The target was an FeS cluster biogenesis domain-containing protein from Lactobacillaceae. Its site was built largely from loops, with contributions from helices and strands, and combined hydrophobic side chains with several acidic ones.

Target sequence: MELEIDAAVQAKLLSKLGPDKRVLLSYNDGVGPYSHHGLIALQVDFQIVIIAADMPMTDYEASLTTNLGTWYVKGYSTSLLDERMRLTLNTTYGTIQLSGNEMIDDNVEIVDASHNV

Starting minibinder, 66 residues: QSRAEMLRSRIARIHRMRRRAAPSGPIREAGERIYRYVEENPDLSDEELEQAVIGLAALLREALAQ

Folding the sequences together gives this model.
Amino acid sequence: MELEIDAAVQAKLLSKLGPDKRVLLSYNDGVGPYSHHGLIALQVDFQIVIIAADMPMTDYEASLTTNLGTWYVKGYSTSLLDERMRLTLNTTYGTIQLSGNEMIDDNVEIVDASHNV
Amino acid sequence: QSRAEMLRSRIARIHRMRRRAAPSGPIREAGERIYRYVEENPDLSDEELEQAVIGLAALLREALAQ
């Protein structure tokens, strides 16, 4: 699985990245350490979650090859994804969109969890 | 955006993802029944819309566990 990140989206990420960080493309379904709270398991979405390299990777056992390095995903969420995907910025609304063969998620948020102690 | 509008948007998102995870079979059929009911009834209460969200989310979780 491959993910191409457009330059406009890269611009929103670069200040948060670094060699001591990992990036998750997180399917949020209330499961795992970086999903929404359990009671909002009813809200499903994808988020770009930045964690410190020493933080747990539970449930994020699969990987994506990206033009910003290797990103990680929940293994079961790969059935929602395509072999080739793209992150783009909708400049009218300022929202990040995830697409493959078709739109997957029209509002992907960036969550910097790397400072949660 | 009203709470009902937010819930209908969430229903559509979950339904789209459920269709990707289970494009055929009993899970698909159950999801299409819930979605059709919501679409055919524009005056559902917040509580009724919340139950549709719960039902569709449960179907999506079941589809992803297969």
């Amino acid at each position: 699985m491959e993910l191409e990140i457009d330059a406009a989206v890269q611009a929103k990420l670069l200040s948060k990245l670094g060699p001591d960080k990992r990036v998750l493309l997180s399917y949020n379904d209330g499961v795992g350490p970086y999903s929404h709270h359990g009671l909002i398991a009813l809200q499903v979405d994808f988020q770009i979650v930045i964690i410190a390299a020493d933080m747990p990777m539970t449930d994020y056992e699969a990987s994506l090859t990206t033009n910003l390095g290797t990103w990680y995903v929940k293994g079961y969420s790969t059935s929602l994804l395509d072999e080739r995907m793209r992150l783009t910025l909708n400049t009218t609304y300022g929202t990040i969109q995830l697409s493959g063969n078709e739109m997957i998620d029209d509002n992907v948020e960036i969550v910097d969890a790397s400072h949660n102690v | 955006q009203s709470r009902a509008e937010m819930l209908r948007s969430r229903i559509a998102r979950i339904h789209r993802m459920r269709r990707r995870a289970a494009p055929s079979g009993p899970i698909r059929e159950a999801g299409e029944r819930i979605y059709r009911y919501v679409e055919e009834n524009p005056d559902l209460s917040d509580e009724e819309l919340e139950q549709a969200v719960i039902g569709l989310a449960a179907l999506l979780r079941e589809a992803l566990a297969q």

The binder presented helices 1 and 3 to this surface, where the target's Y27, L42, V44, F46, Y76, L80 and I104 offered nonpolar packing and its D45, D82, E102, D105 and D106 supplied negative charge. All structures and outcomes here were computed predictions, and none was checked by experiment. Each variant was made from the best design up to that point, called the baseline.

The first variant changed L to A at position 60, in binder helix 3, where the leucine had packed against target V44. Predicted engagement fell far below the baseline, and no reliable bound arrangement emerged. Alanine probably left too little nonpolar surface to hold the helix against the target.

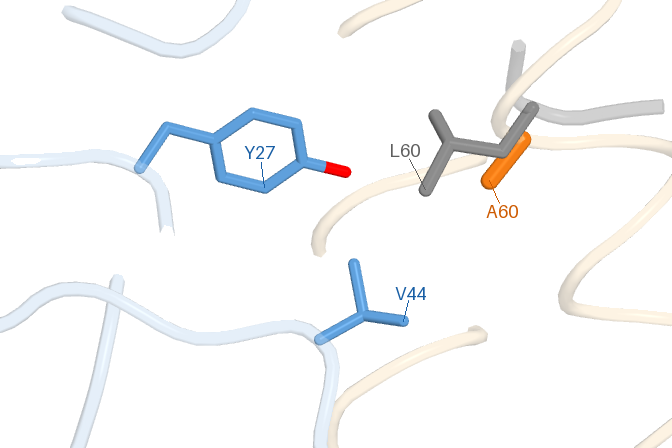
L to A at binder position 60, with the old side chain in gray, the new one in orange, and target Y27 and V44 in blue. Here and below, any dashes link polar atoms that lie close in one sampled model; some don't hold up in repeat predictions, and the text doesn't count them.

L to F at position 60 replaced the same contact with target V44 by a larger side chain. This badly hurt predicted binding. The binder could not be placed with confidence, so I could only infer that a rigid, flat ring fitted the space less well than a branched leucine.

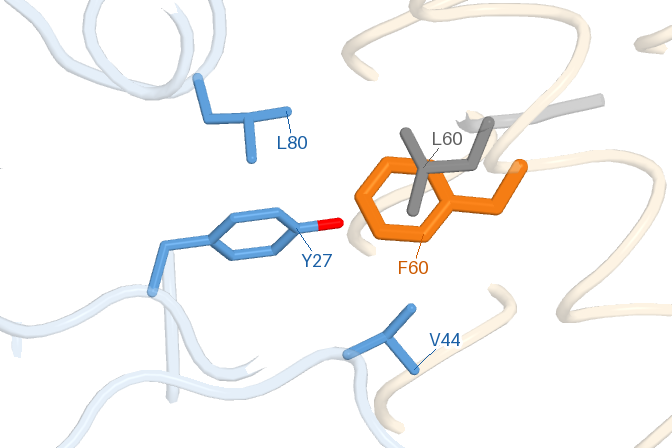
L to F at binder position 60, with target Y27, V44 and L80.

The next variant paired R to W at position 16, in helix 1, with V to W at position 53, in helix 3. The arginine had grazed target M103 and I104, and the valine had rested on target L42. Modelled binding was weaker than the baseline's. The pose was uncertain, and either bulky indole could have been responsible.

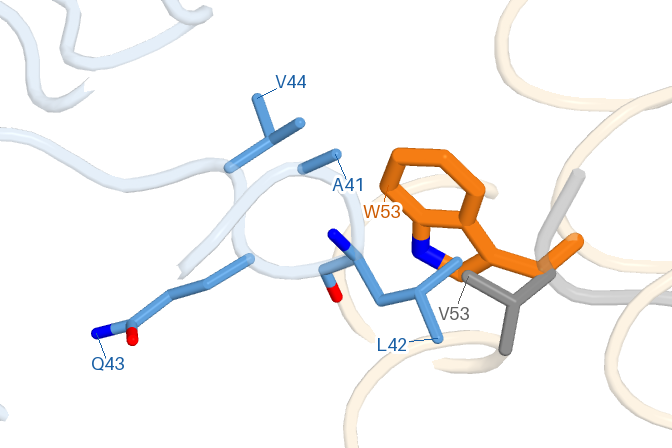
V to W at binder position 53, with target A41, L42, Q43 and V44.

I to L at position 54 altered a helix 3 residue that only just reached target L42. Predicted engagement was comparable to the baseline, and the substitution was not kept. Leucine did pack more fully against L42, but that contact apparently added little.

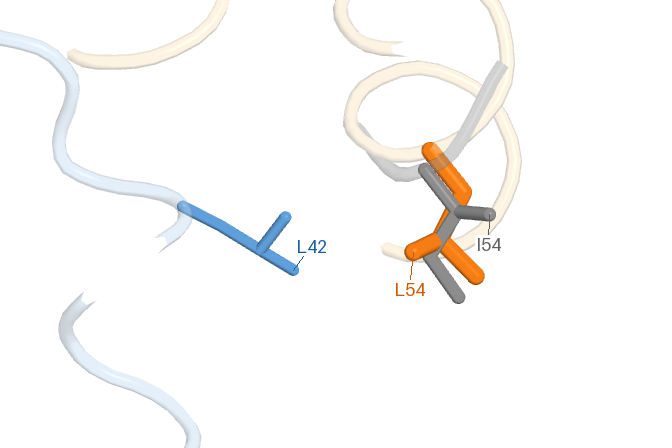
I to L at binder position 54, with target L42.

Farther along helix 3, L to V at position 64 shortened a side chain that had lain against target Y27, Y76 and L80. Computed binding suffered greatly, leaving no dependable pose. Valine probably could not reach as far into that patch, and its beta branching is also less favorable in a helix.

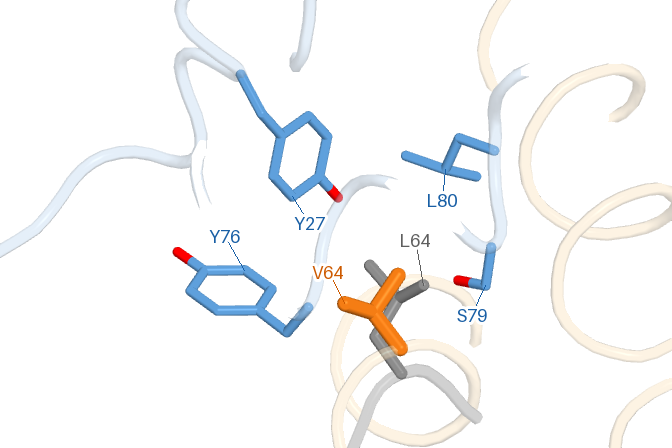
L to V at binder position 64, with target Y27, Y76, S79 and L80.

I to L at position 54 was then combined with L to S at position 60, the original residues having brushed target L42 and packed against target V44, respectively. Binding was predicted to be weaker than the baseline's, and the complex was poorly defined. Since the position 54 substitution had been neutral alone, the small, polar serine was the likelier cause.

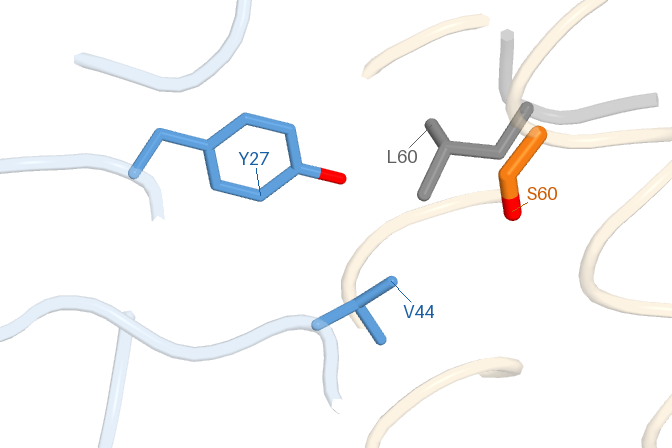
L to S at binder position 60, with target Y27 and V44.

I to W at position 14, in helix 1, came with L to M at position 60, and both old side chains had leaned on target V44. Modelled engagement dropped sharply, with no trustworthy placement of the binder. Tryptophan may have crowded V44, or flexible methionine may have packed less firmly than leucine, but the effects could not be separated.

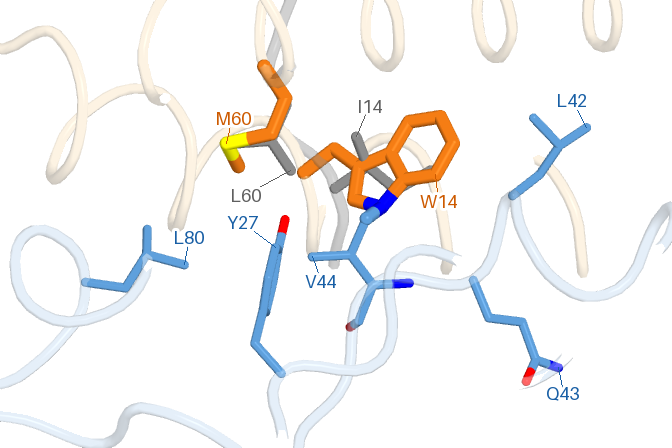
I to W at binder position 14 and L to M at position 60, with target Y27, L42, Q43, V44 and L80.

Another variant joined R to Q at position 20 with L to Y at position 60, the neighbor of target V44. The arginine, in helix 1, had hydrogen bonded to the backbone of target L80, packed against L80 and I104, and formed salt bridges with D82 and E102. The pair severely hurt predicted binding. No clear pose remained, though losing the positive charge and placing a ring at position 60 were both plausible costs.

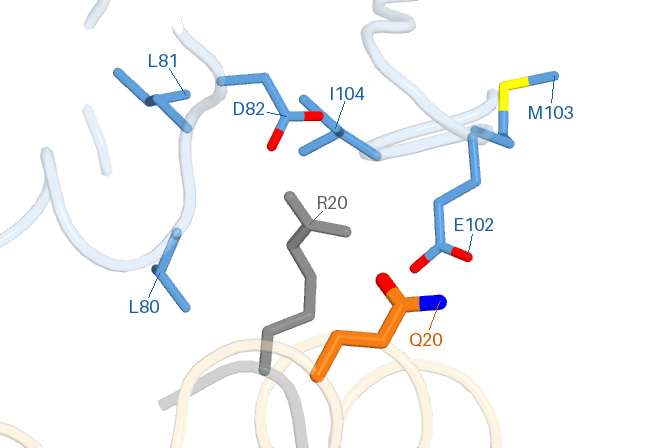
R to Q at binder position 20, overlaid on the earlier design's pose, with target L80, D82, E102 and I104.

M to F at position 17 changed a helix 1 residue that had sat against target V44 and F46. Predicted binding was stronger, and this variant became the baseline. Phenylalanine retained those contacts and also reached target Y27, D45 and I104, although binder I14 lost its packing on V44. The broad ring seemed to fill this part of the site better than the slender methionine.

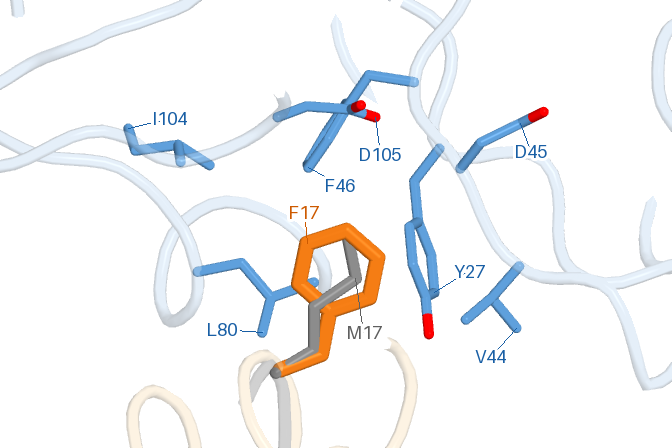
M to F at binder position 17, with target Y27, V44, D45, F46 and I104.

R to P at position 13, in helix 1, replaced an arginine that had formed salt bridges with target D105 and D106. Computed engagement was greatly reduced, and the binder found no convincing position. Proline offers nothing to carboxylates and lacks the backbone NH that a helix needs, so it probably disturbed both contact and fold.

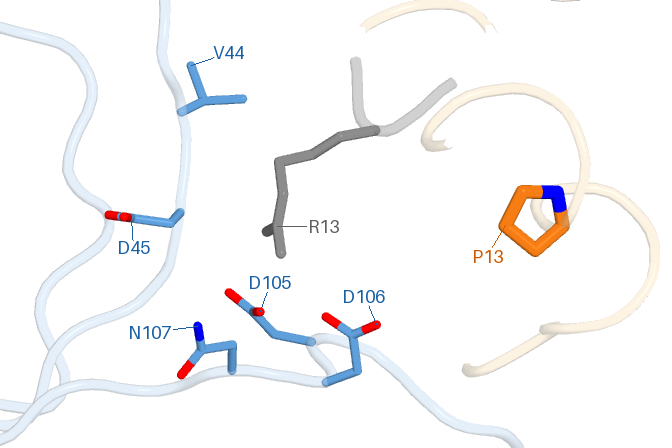
R to P at binder position 13, overlaid on the earlier design's pose, with target V44, D45, D105 and D106.

R to L at position 20 was tried with L to P at position 60. In this baseline the arginine still engaged target L80, D82, E102 and I104, while the leucine lightly touched target Y27, V44 and L80. The combination did heavy damage to modelled binding. Without a credible pose, I could not apportion the loss between the missing polar interactions and a proline within helix 3.

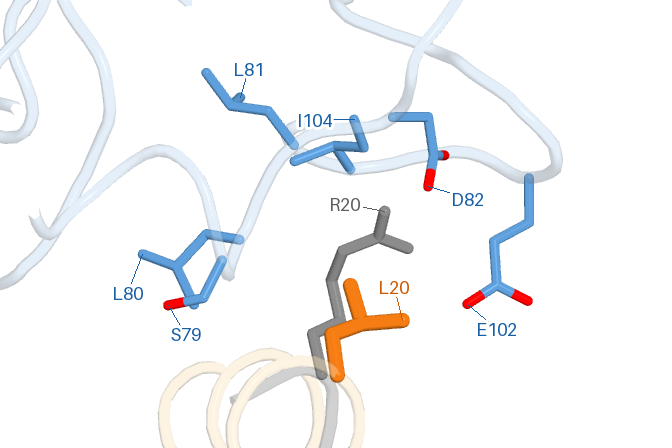
R to L at binder position 20, overlaid on the earlier design's pose, with target L80, D82, E102 and I104.

Next came R to Y at position 3 with F to Y at position 17. The arginine, early in helix 1, had made no consistent target contact, whereas the phenylalanine had packed among target Y27, V44, D45, F46 and I104. Binding was computed to be stronger, and both substitutions entered the baseline. Binder Y17 kept most of that packing, exchanged I104 for L80, and hydrogen bonded to target D105, while binder R13 gained packing on target V44. As Y3 also lacked a consistent contact, the hydroxyl at position 17 was the likelier explanation, though it was not tested alone.

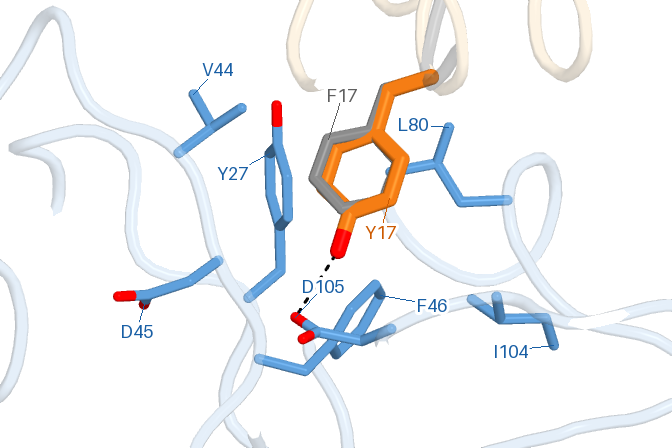
F to Y at binder position 17, with target Y27, V44, F46, L80 and D105.

L to T at position 60 followed, in a baseline where the leucine again packed against target V44. Predicted engagement was reduced. Threonine only skimmed target Y27; binder I54 settled onto target L42, and binder R13 lost its packing on V44. A shorter, more polar side chain presumably covered this hydrophobic surface less well.

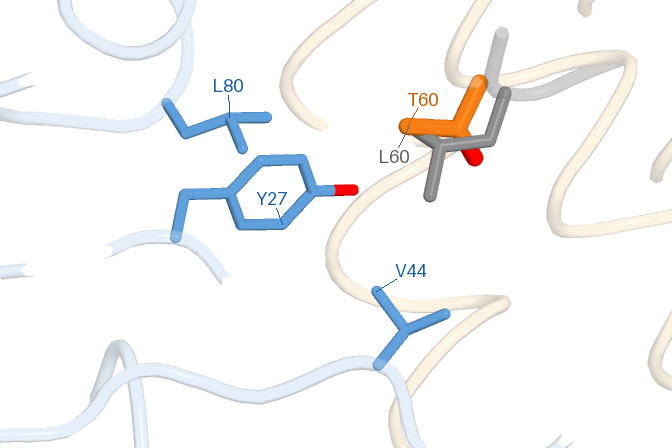
L to T at binder position 60, with target Y27, V44 and L80.

R to N at position 10, in helix 1, was then paired with L to T at position 60, replacing residues that had rested on target Q43 and V44, respectively. Together they neither helped nor hurt predicted binding appreciably, and the baseline stood. Binder N10 made glancing contact with target L42 and Q43, as T60 did with Y27. Binder R13 shifted its packing from target V44 to D45, while binder I14 picked up V44 and I54 picked up L42. The asparagine apparently offset the cost of threonine, perhaps through this repacking, since its own contacts explained little.

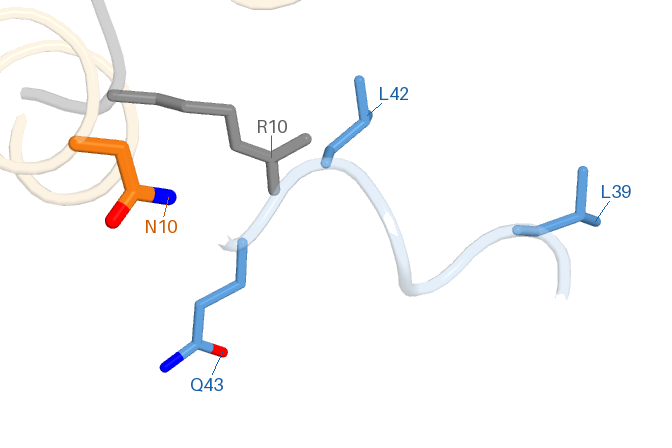
R to N at binder position 10, with target L39, L42 and Q43.

R to F at position 13 exchanged the arginine that packed against target V44 and paired with D105 and D106. Modelled binding was far weaker than the baseline's. Phenylalanine preserved the V44 contact but had no polar group for the aspartates, suggesting that those interactions were what mattered here.

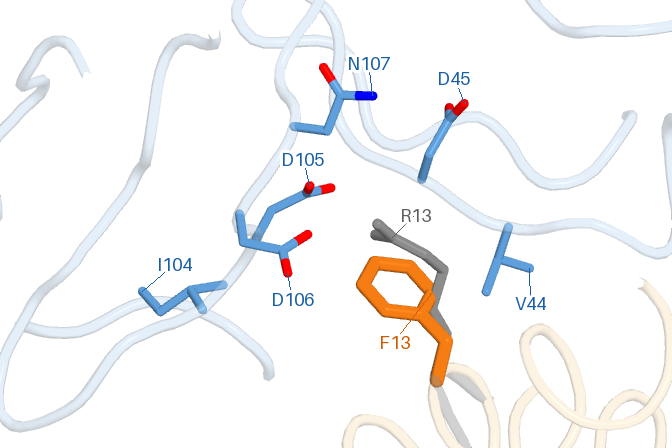
R to F at binder position 13, with target V44, D105 and D106.

R to N at position 13 came with V to M at position 53. The arginine had engaged target V44, D105 and D106, and the valine had packed against target L42. Predicted engagement improved, and both substitutions were carried forward. Binder N13 hydrogen bonded to D105, D106 and the backbone of D106, and packed against D105, while M53 scarcely reached L42. Binder I14, R16 and Y17 gained packing on target V44, M103 and D105, respectively, though binder L64 lost target Y76. The shorter polar side chain may have let helix 1 sit closer, but a contribution from methionine could not be excluded.

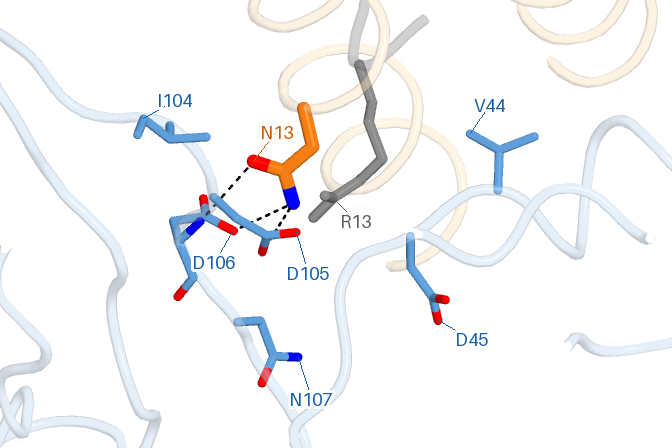
R to N at binder position 13, with target V44, I104, D105 and D106.

N to L at position 13 was combined with A to S at position 57, in helix 3. The asparagine had hydrogen bonded to target D105 and D106, and the alanine had just brushed target V44. This greatly hurt computed binding. Binder L13 only grazed V44, while S57 packed against target L42. Binder M6 reached target I40, and binder R16 and Y17 hydrogen bonded to the backbone of target I104, but I14, R16 and Y17 lost their packing on target V44, M103 and D45, respectively. A nonpolar residue facing the aspartates was again the likely trouble, although serine was not tested separately.

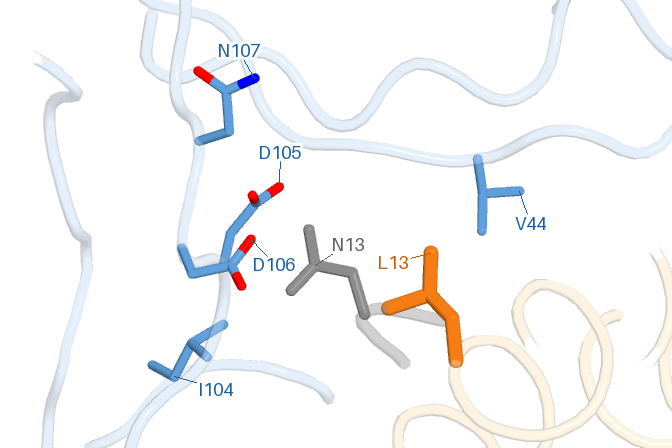
N to L at binder position 13, with target V44, I104, D105 and D106.

N to R at position 13 was tried with Y to L at position 17. The asparagine had held target D105 and D106, while the tyrosine had hydrogen bonded to D105 and packed against it and target Y27, V44, D45, F46, L80 and I104. Binding was predicted to be far weaker than the baseline's. Arginine recovered its salt bridges with D105 and D106, but leucine packed only against V44 and L80. Binder L64 regained target Y76, and binder R16 lost target M103. Because arginine had served in earlier baselines, I suspected mainly the loss of the ring and hydroxyl, though both substitutions may have contributed.

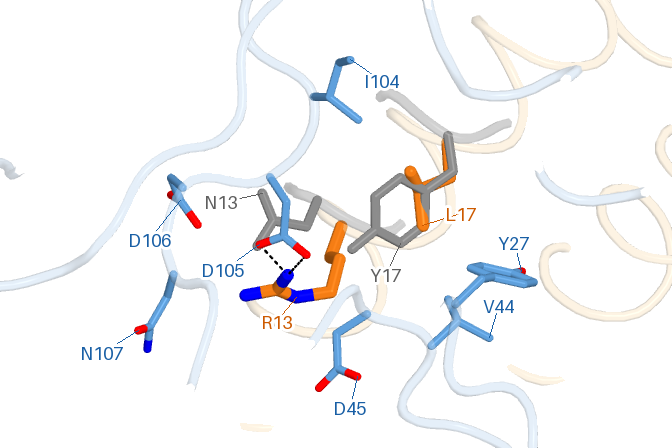
Y to L at binder position 17 and N to R at position 13, with target Y27, V44, D45, I104, D105 and D106.

The best design overall was the variant that introduced N13 and M53 on top of Y3 and Y17. It ranked far above the start in predicted binding, and its interface was modelled with confidence.

Final sequence: QSYAEMLRSRIANIHRYRRRAAPSGPIREAGERIYRYVEENPDLSDEELEQAMIGLAALLREALAQ

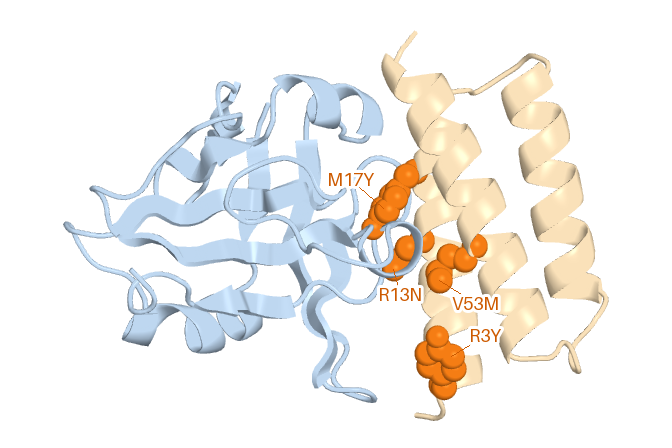
The whole final complex, with the target in pale blue, the binder in pale orange, and side chains that differ from the start as orange spheres.

Taken together, the predictions favored an interface carried by binder positions 13, 17 and 20 in helix 1 and positions 60 and 64 in helix 3. Position 17 did best with an aromatic ring, particularly a tyrosine that could span the hydrophobic patch and hydrogen bond to target D105. Position 13 called for a hydrogen bond donor facing target D105 and D106, with asparagine in the best design and arginine workable. Arginine at position 20 suited target D82 and the backbone of L80, although it was only ever replaced alongside position 60. In the final model, binder R10 and R16 added salt bridges to target D45 and D106, and binder I14 packed against target V44.

The predictions also favored leucine at binder positions 60 and 64, over the surface around target Y27 and L80. They argued against shortening position 64 and against small, polar or aromatic residues at position 60, where threonine was tolerated only alongside asparagine at position 10. Nonpolar residues at position 13, loss of the ring at position 17, and proline within either contacting helix were likewise choices to avoid.